User: The target is a DUF4031 domain-containing protein, possibly just one domain of it: MTVYVDSLMSRGWKMRGHSVKNCHMFTDGDISELHDMAEAIGMKRSWFQNKRVPHYDLREVRRNDAIKLGAVSVTNREAVLIWRKMK

The starting nanobody, numbered sequentially like the target, is: EVQLAESGGGLVEPGGSLRLSCAASGRTSNIGPMGWGRQAPGKQRELVATITRGRIAYYVDSVKGRFTISRDNAKNTVYLQMNSLKPEDTAVYYCNATNSTLISQDDISWGQGTQVTVSS

The two are predicted to dock like this:
């Protein structure tokens, strides 16, 4: 069971008028592990995106923390392959 | 706003132990995760360990098996027991905490830091 982060990409998000990059953090396993990792890196539960692929959107610092705590970095292509296996 | 006060740093020989404490004060209702980071001279601050409100602990690989994070939720205090200390553990150690008033994931609350020095 693994928590993944994909690549940082600019997706039109802005902060103080500047474009920002984010990535997705998601799991192919028990959702409780995603929520636990998210809390551990300082994300609020209300930031959870309960979409077709349940995930959190992470900025660079939180992405780096997730990786250091055991999340697996994947390419966006690899992420799509994982997502296809999830309902 | 949450204020953080670290203590317990010092000078210790390789192989020694130290216990760090960090007390949170101010707006401490609904504190979620608490944790520790460290910054060595000339390096970026790095994560060391974090612990959830439910006491699920996470560690970076370089400290696993040597450091133990714990917390007392009634006192809003986080601890870091550091055993088998090595010279590469020398750094200023900072604690952090996040509460429910956090608006942006870019807003990280760090303490003032406590110096840990491991040398013979």
């Amino acid at each position: 069971m693994t928590v993944y982060v994909d690549s940082l990409m600019s997706r039109g998000w802005k902060m103080r008028g500047h474009s920002v990059k984010n990535c997705h953090m998601f799991t192919d396993g028990d959702i409780s592990e995603l929520h636990d990792m998210a809390e551990a890196i300082g994300m609020k539960r209300s930031w959870f995106q309960n979409k077709r692929v349940p995930h959190y959107d992470l900025r660079e610092v939180r992405r780096n923390d997730a990786i250091k705590l055991g999340a697996v970095s994947v390419t966006n292509r690899e992420a799509v392959l994982i997502w296809r296996k999830m309902k | 706003e949450v204020q953080l006060a670290e203590s317990g740093g010092g000078l210790v020989e390789p192989g020694g132990s130290l216990r760090l404490s960090c007390a949170a004060s101010g707006r401490t209702s609904n504190i979620g995760p608490m944790g520790w980071g460290r910054q060595a001279p000339g390096k970026q601050r790095e994560l060391v360990a974090t612990i959830t409100r439910g006491r699920i602990a996470y560690y970076v690989d370089s400290v696993k098996g040597r450091f133990t994070i714990s917390r007392d939720n009634a006192k809003n205090t986080v601890y870091l027991q550091m055993n088998s200390l090595k010279p590469e553990d020398t750094a200023v150690y900072y604690c952090n905490a996040t509460n429910s008033t956090l608006i942006s994931q870019d807003d990280i609350s760090w303490g003032q830091g406590t110096q840990v020095t491991v040398s013979s």

Every structure and effect here is predicted, and none rests on measured binding.

Is T52Y with L102W an upgrade over the starting design? The binder's T52, in CDR2, rests against target E39 and A40. Its L102, in CDR3, touches target W47 and forms a backbone hydrogen bond with K44.

Advisor: No, it's a large predicted downgrade, and the starting design remains the current lead. The candidate finds no reliable binding position. Both edits add bulky rings, so crowding is plausible, though either could be responsible.

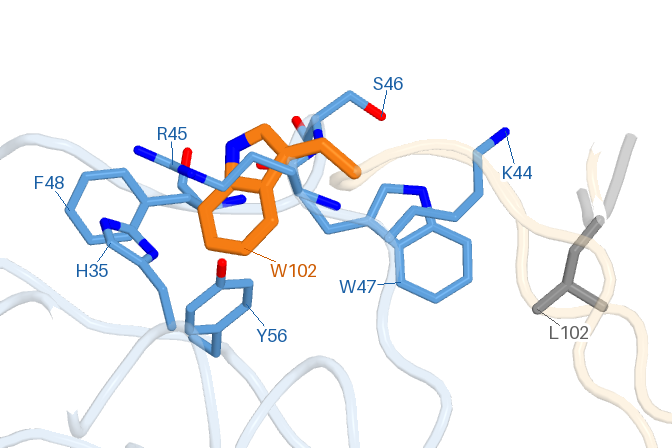
L102W is overlaid on the starting pose near target K44 and W47, with the old side chain gray, the new one orange and target residues blue. These views use one predicted model apiece and draw its polar contacts as dashes; some don't hold up in repeat predictions, and the text doesn't count them.

User: How would binding shift with Y58K and I108M? Binder Y58, in CDR2, lies against target D36, M37, A40 and L69 and hydrogen-bonds to M37's backbone. Binder I108, in CDR3, touches target R62.

Advisor: It would likely weaken sharply, so the current lead stays. The model cannot place this candidate with confidence. A flexible, charged lysine probably covers that largely nonpolar patch poorly, although I108M may contribute.

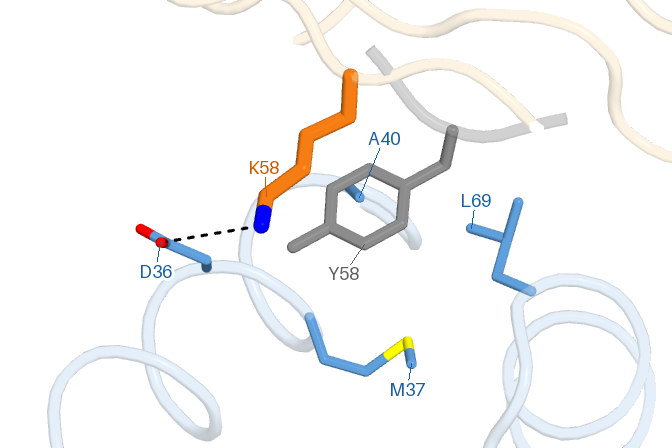
Y58K is shown with target D36, M37, A40 and L69.

User: Are Y58F and L102R harmful or helpful? Binder Y58 covers that same patch, and L102 meets target K44 and W47.

Advisor: Helpful, by prediction, and this candidate becomes the current lead. F58 loses the hydrogen bond but keeps the ring's contacts, suggesting the hydroxyl is dispensable. R102 retains leucine's contacts, lies along target K44 and adds a hydrogen bond to G42's backbone. Binder I56 slips off target D36. Arginine's reach and polar tip may suit the target loop, but neither edit can be credited alone.

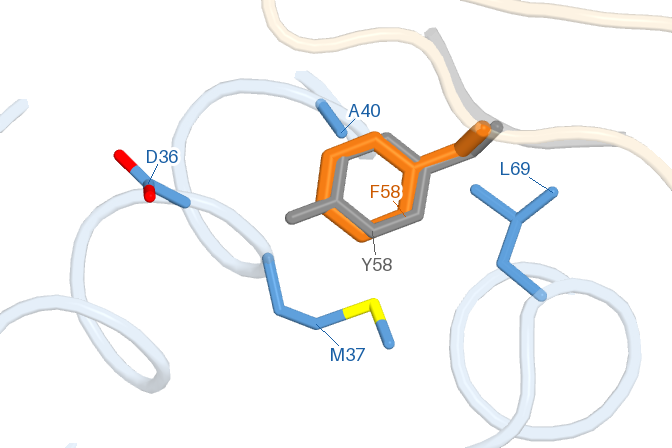
Y58F is shown beside target D36, M37, A40 and L69.

User: Is a candidate with S100E and I103T worse at binding than the current lead? In CDR3, S100 forms a backbone hydrogen bond with target K44, and I103 grazes target W47.

Advisor: No, it's predicted to be better, and both edits carry forward into the current lead. E100 keeps the backbone bond, T103 still only brushes W47, and binder Q105 loses touch with target L58. These contacts don't explain the gain. Glutamate might complement the nearby lysine's charge, but no salt bridge appears.

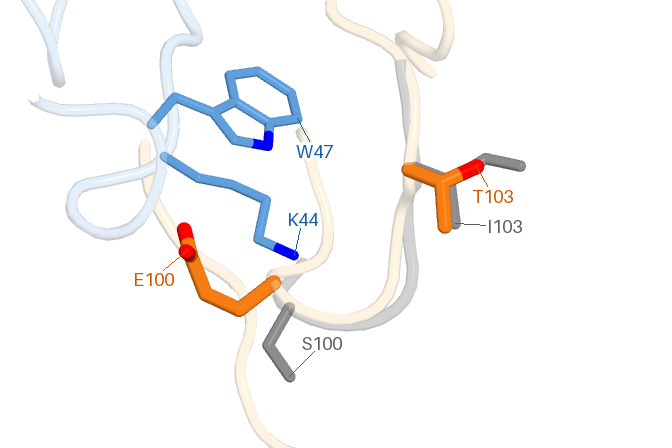
S100E and I103T are shown with target K44 and W47.

User: How do N30G in CDR1 and A57P in CDR2 alter the way the binder recognises the target? Neither original residue makes a lasting contact.

Advisor: Predicted recognition is essentially unchanged, and the current lead stands. The replacements also stay clear of the target, which probably explains the tolerance.

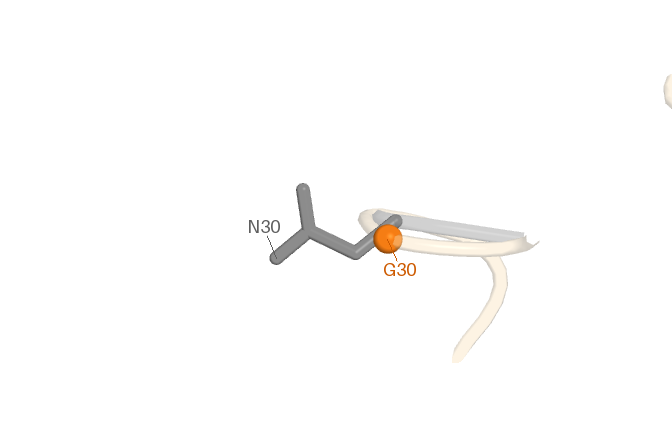
N30G is shown with no target residue near enough to draw.

User: Is I56R with F58V an upgrade? In the current lead's CDR2, I56 touches target D36, and F58 covers D36, M37, A40 and L69.

Advisor: No, it's a steep predicted downgrade, and neither edit is kept. V58 reaches only target L69, while R56 merely skims E39. Binder T52 loses target A40, and R53 loses its backbone bond to E39. Binder E46 gains a salt bridge with target K68 and Q105 regains L58, without making up the loss. Valine is probably too small to replace the ring, though R56 may also unsettle the loop.

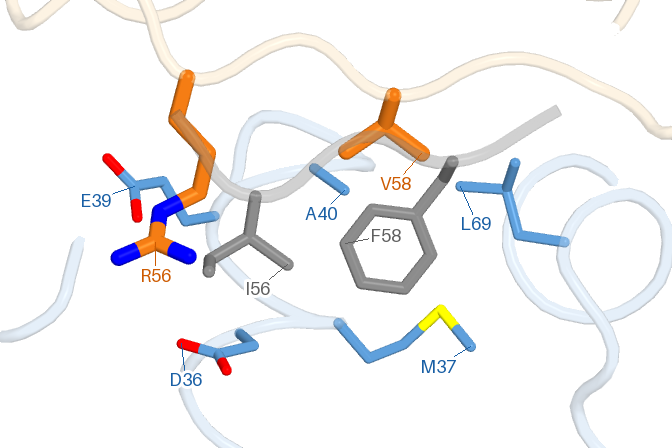
F58V and I56R are shown with target D36, M37, E39, A40 and L69.

User: How would binding shift with Y59W and Q105S? Y59, in CDR2, lightly touches target K68 and L69. Q105, in CDR3, nestles among target M43, W47, R59 and R62 and hydrogen-bonds to the backbone of D57 and R59.

Advisor: It would likely weaken greatly, so the current lead holds. W59 stays peripheral, but S105 touches only W47. The binder also loses T50's hydrogen bond to target A40, E100's to K44 and R102's contact with W47, while E100 approaches the like-charged target E39. The likeliest cause is that serine cannot reach the backbone groups that glutamine's amide engages.

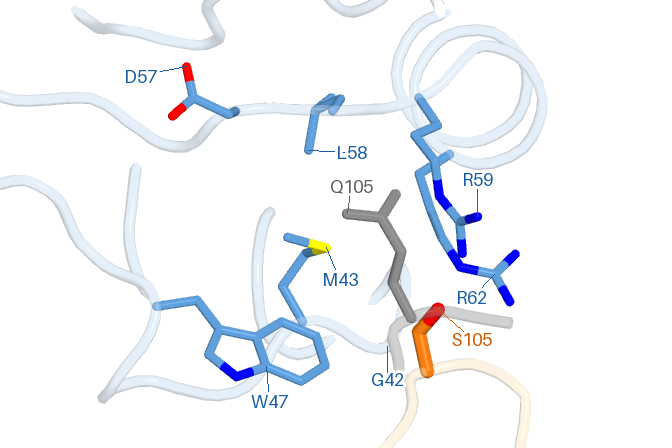
Q105S is shown among target M43, W47, D57, R59 and R62.

User: Are R53Y and F58V harmful or helpful? R53, in CDR2, bonds through its backbone to target E39, and F58 spans the patch around target M37 and A40.

Advisor: Very harmful, the predictions suggest, and both are dropped. No dependable complex emerges. Valine at 58 fares badly with a different partner edit, strengthening the suspicion that the ring matters. Removing arginine near the acidic E39 could also hurt.

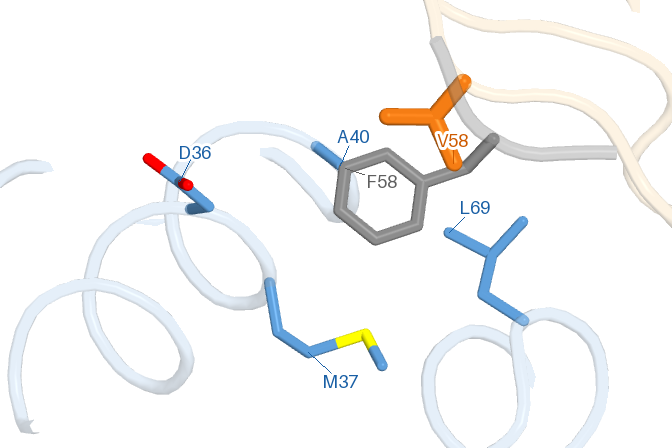
F58V is shown against target D36, M37, A40 and L69.

User: Is the R55G and R102Y candidate worse at binding? R55, in CDR2, has no persistent contact. Binder R102 hydrogen-bonds to target G42 and K44 and leans on K44 and W47.

Advisor: No, they're comparable in predicted binding, and the current lead stays. G55 makes no steady contact either, and Y102 keeps only the backbone bond to K44. Arginine's extra contacts therefore seem not to be essential.

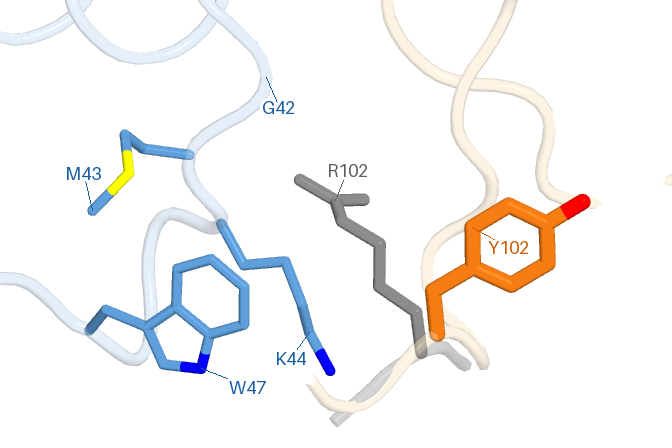
R102Y is shown with target G42, M43, K44 and W47.

User: How do G32N and T50I alter recognition? G32, in CDR1, just brushes target E39. T50, in CDR2, sits against target A40 and hydrogen-bonds to its backbone.

Advisor: Predicted recognition worsens markedly, so neither is adopted. I50 still touches A40 but has no hydroxyl for the bond. N32 contacts and hydrogen-bonds to E39, while binder P33 and R53 lose their hold on it, and Q105 picks up target L58. The missing hydroxyl, or a new side chain displacing its neighbours, could explain the drop.

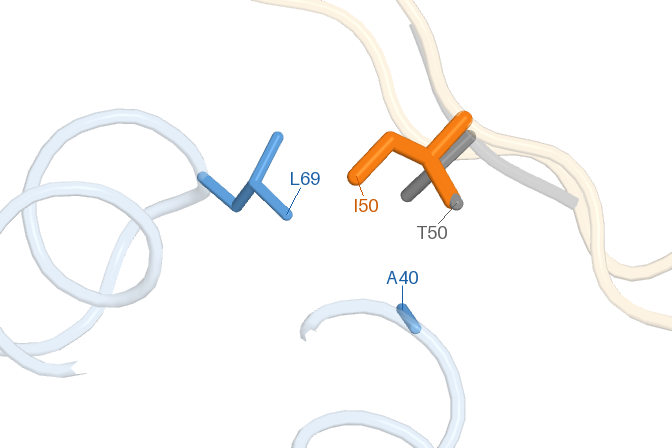
T50I is shown beside target A40 and L69.

User: Is T50F with I56V an upgrade? Binder T50 touches and hydrogen-bonds to target A40, and I56 rests on target D36.

Advisor: No, it's predicted to be a major downgrade, leaving the current lead in place. The binder has no convincing fit. Phenylalanine removes the hydroxyl and adds bulk close to the target helix, making it a likelier cause than the modest trim at 56.

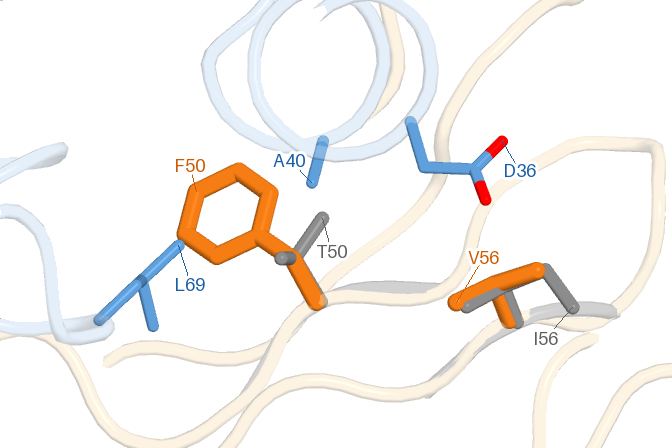
T50F and I56V are shown with target D36, A40 and L69.

User: How would binding shift with G32D and R102L? Binder G32 skims target E39, and R102 engages target G42, K44 and W47.

Advisor: It would probably weaken a great deal, and both edits are set aside. D32 presses against E39, bringing negative charges together, and binder P33 and R53 again lose that residue. P33 touches target G42 instead, while binder Q105 and I108 gain L58 and R62, respectively. L102 keeps the K44 backbone bond and W47 contact but loses G42. Since the starting design accommodates leucine, D32 is the stronger suspect.

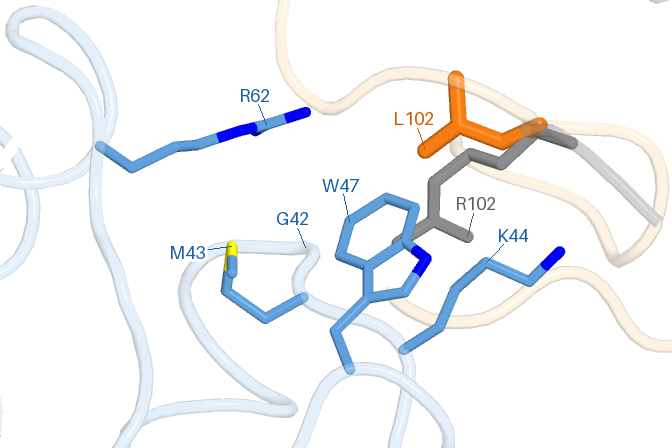
R102L is shown near target G42, K44, W47 and R62.

User: Are R102F and I108E harmful or helpful? Binder R102 lies along the target's G42 to K44 loop and W47, while I108 now only grazes target R62.

Advisor: Neither, going by the prediction, so the current lead is retained. F102 keeps just the backbone bond to K44, and E108 forms a salt bridge with R62. A gain may offset a loss, or both may matter little, given that tyrosine at 102 also appears tolerated.

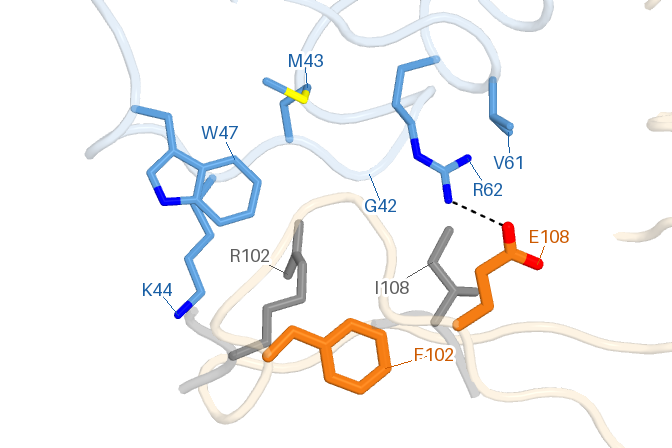
R102F and I108E are shown with target G42, K44, W47 and R62.

User: Is the F58L and R102P candidate worse at binding? Binder F58 covers target D36, M37, A40 and L69, and R102's contacts include the backbone bond to target K44.

Advisor: Yes, far worse in prediction, and it is not carried forward. Its placement on the target is unresolved. Leucine lacks the ring's broad, flat face, while proline restricts the backbone and has no amide hydrogen to donate. Either could undermine the fit.

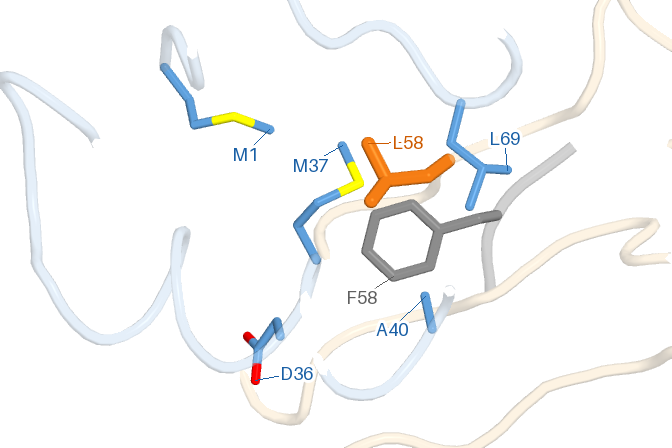
F58L is shown near target D36, M37, A40 and L69.

User: How do E100S and R102M alter recognition? Both original binder residues make backbone bonds to target K44, and R102 also engages G42 and W47.

Advisor: Predicted recognition worsens, and the current lead stays. Both backbone bonds survive, and M102 still lies against K44 and W47, but the G42 bond disappears. Binder Q105 gains target L58, and I108 gains R62. Because other candidates lose the G42 bond without an overall cost, removing glutamate may be what matters, though the edits aren't separated.

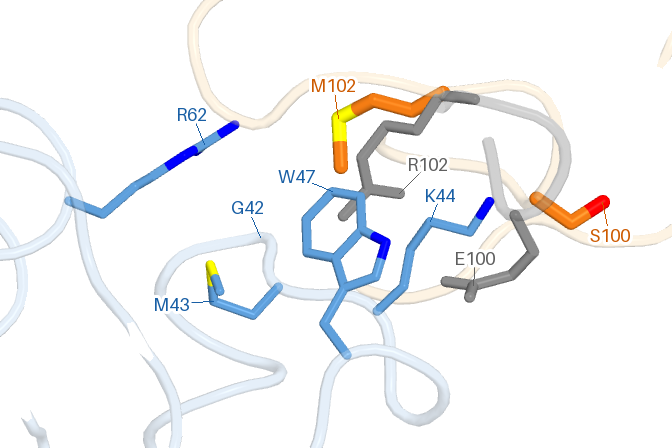
R102M and E100S are shown with target G42, K44 and W47.

User: Is P33N with T50D an upgrade? P33, in CDR1, rests on target E39, and binder T50 hydrogen-bonds to target A40's backbone.

Advisor: No, it's a severe predicted downgrade, and neither edit is kept. No trustworthy arrangement is found. Aspartate normally cannot donate a hydrogen bond as threonine does, and it brings negative charge toward an acidic helix. Losing proline may also loosen CDR1.

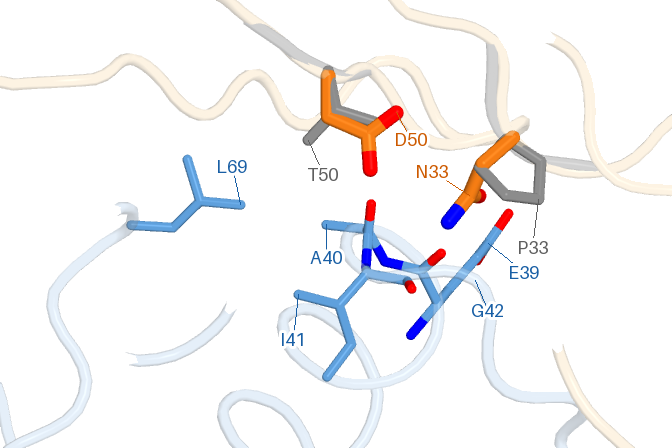
P33N and T50D are overlaid on the current lead's pose near target E39, A40 and G42.

User: Which design comes out best?

Advisor: The one carrying Y58F, S100E, L102R and I103T. It is predicted to bind better than the start, with moderate confidence in its interface.

Its sequence is: EVQLAESGGGLVEPGGSLRLSCAASGRTSNIGPMGWGRQAPGKQRELVATITRGRIAFYVDSVKGRFTISRDNAKNTVYLQMNSLKPEDTAVYYCNATNETRTSQDDISWGQGTQVTVSS

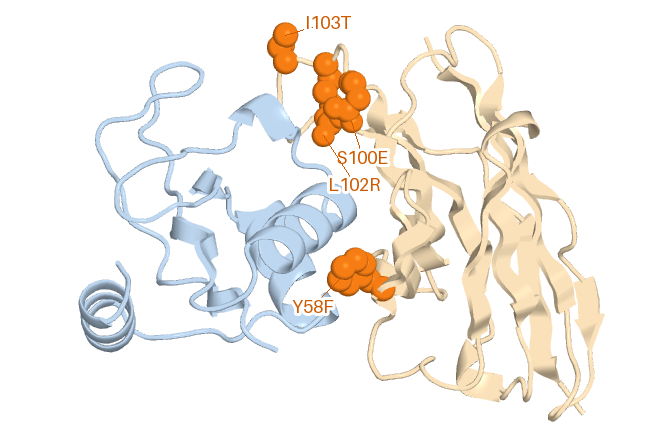
The whole final complex shows the target in pale blue, the binder in pale orange and the changed side chains as orange spheres.

User: What does this target want from a binder?

Advisor: The predictions favor two main anchoring regions, with the caveat that every edit comes paired with another. Against the target's D36 to A40 helix and L69, they favor an aromatic ring at binder 58 and a small hydrogen-bond donor, threonine, at 50. Binder P33, T52, R53 and I56 surround these, with glycine leaving room at 32. Framework L47 and V60 add nonpolar contacts to the target helix bearing D65, K68 and L69.

In CDR3, they favor glutamine at 105, long enough to reach the backbone of target D57 and R59, beside D106's salt bridge to R59. Binder 100 and 102 hold target K44 through backbone bonds, with glutamate and arginine in the best design, although tyrosine or phenylalanine at 102 appears comparable. Binder 30, 55 and 57 seem permissive.

The predictions argue against losing the ring at 58, shortening 105, replacing T50 with nonpolar or acidic residues, and adding a side chain at 32, especially an acid facing target E39. Tryptophan or proline at 102 and tyrosine at 52 or 53 also warrant caution.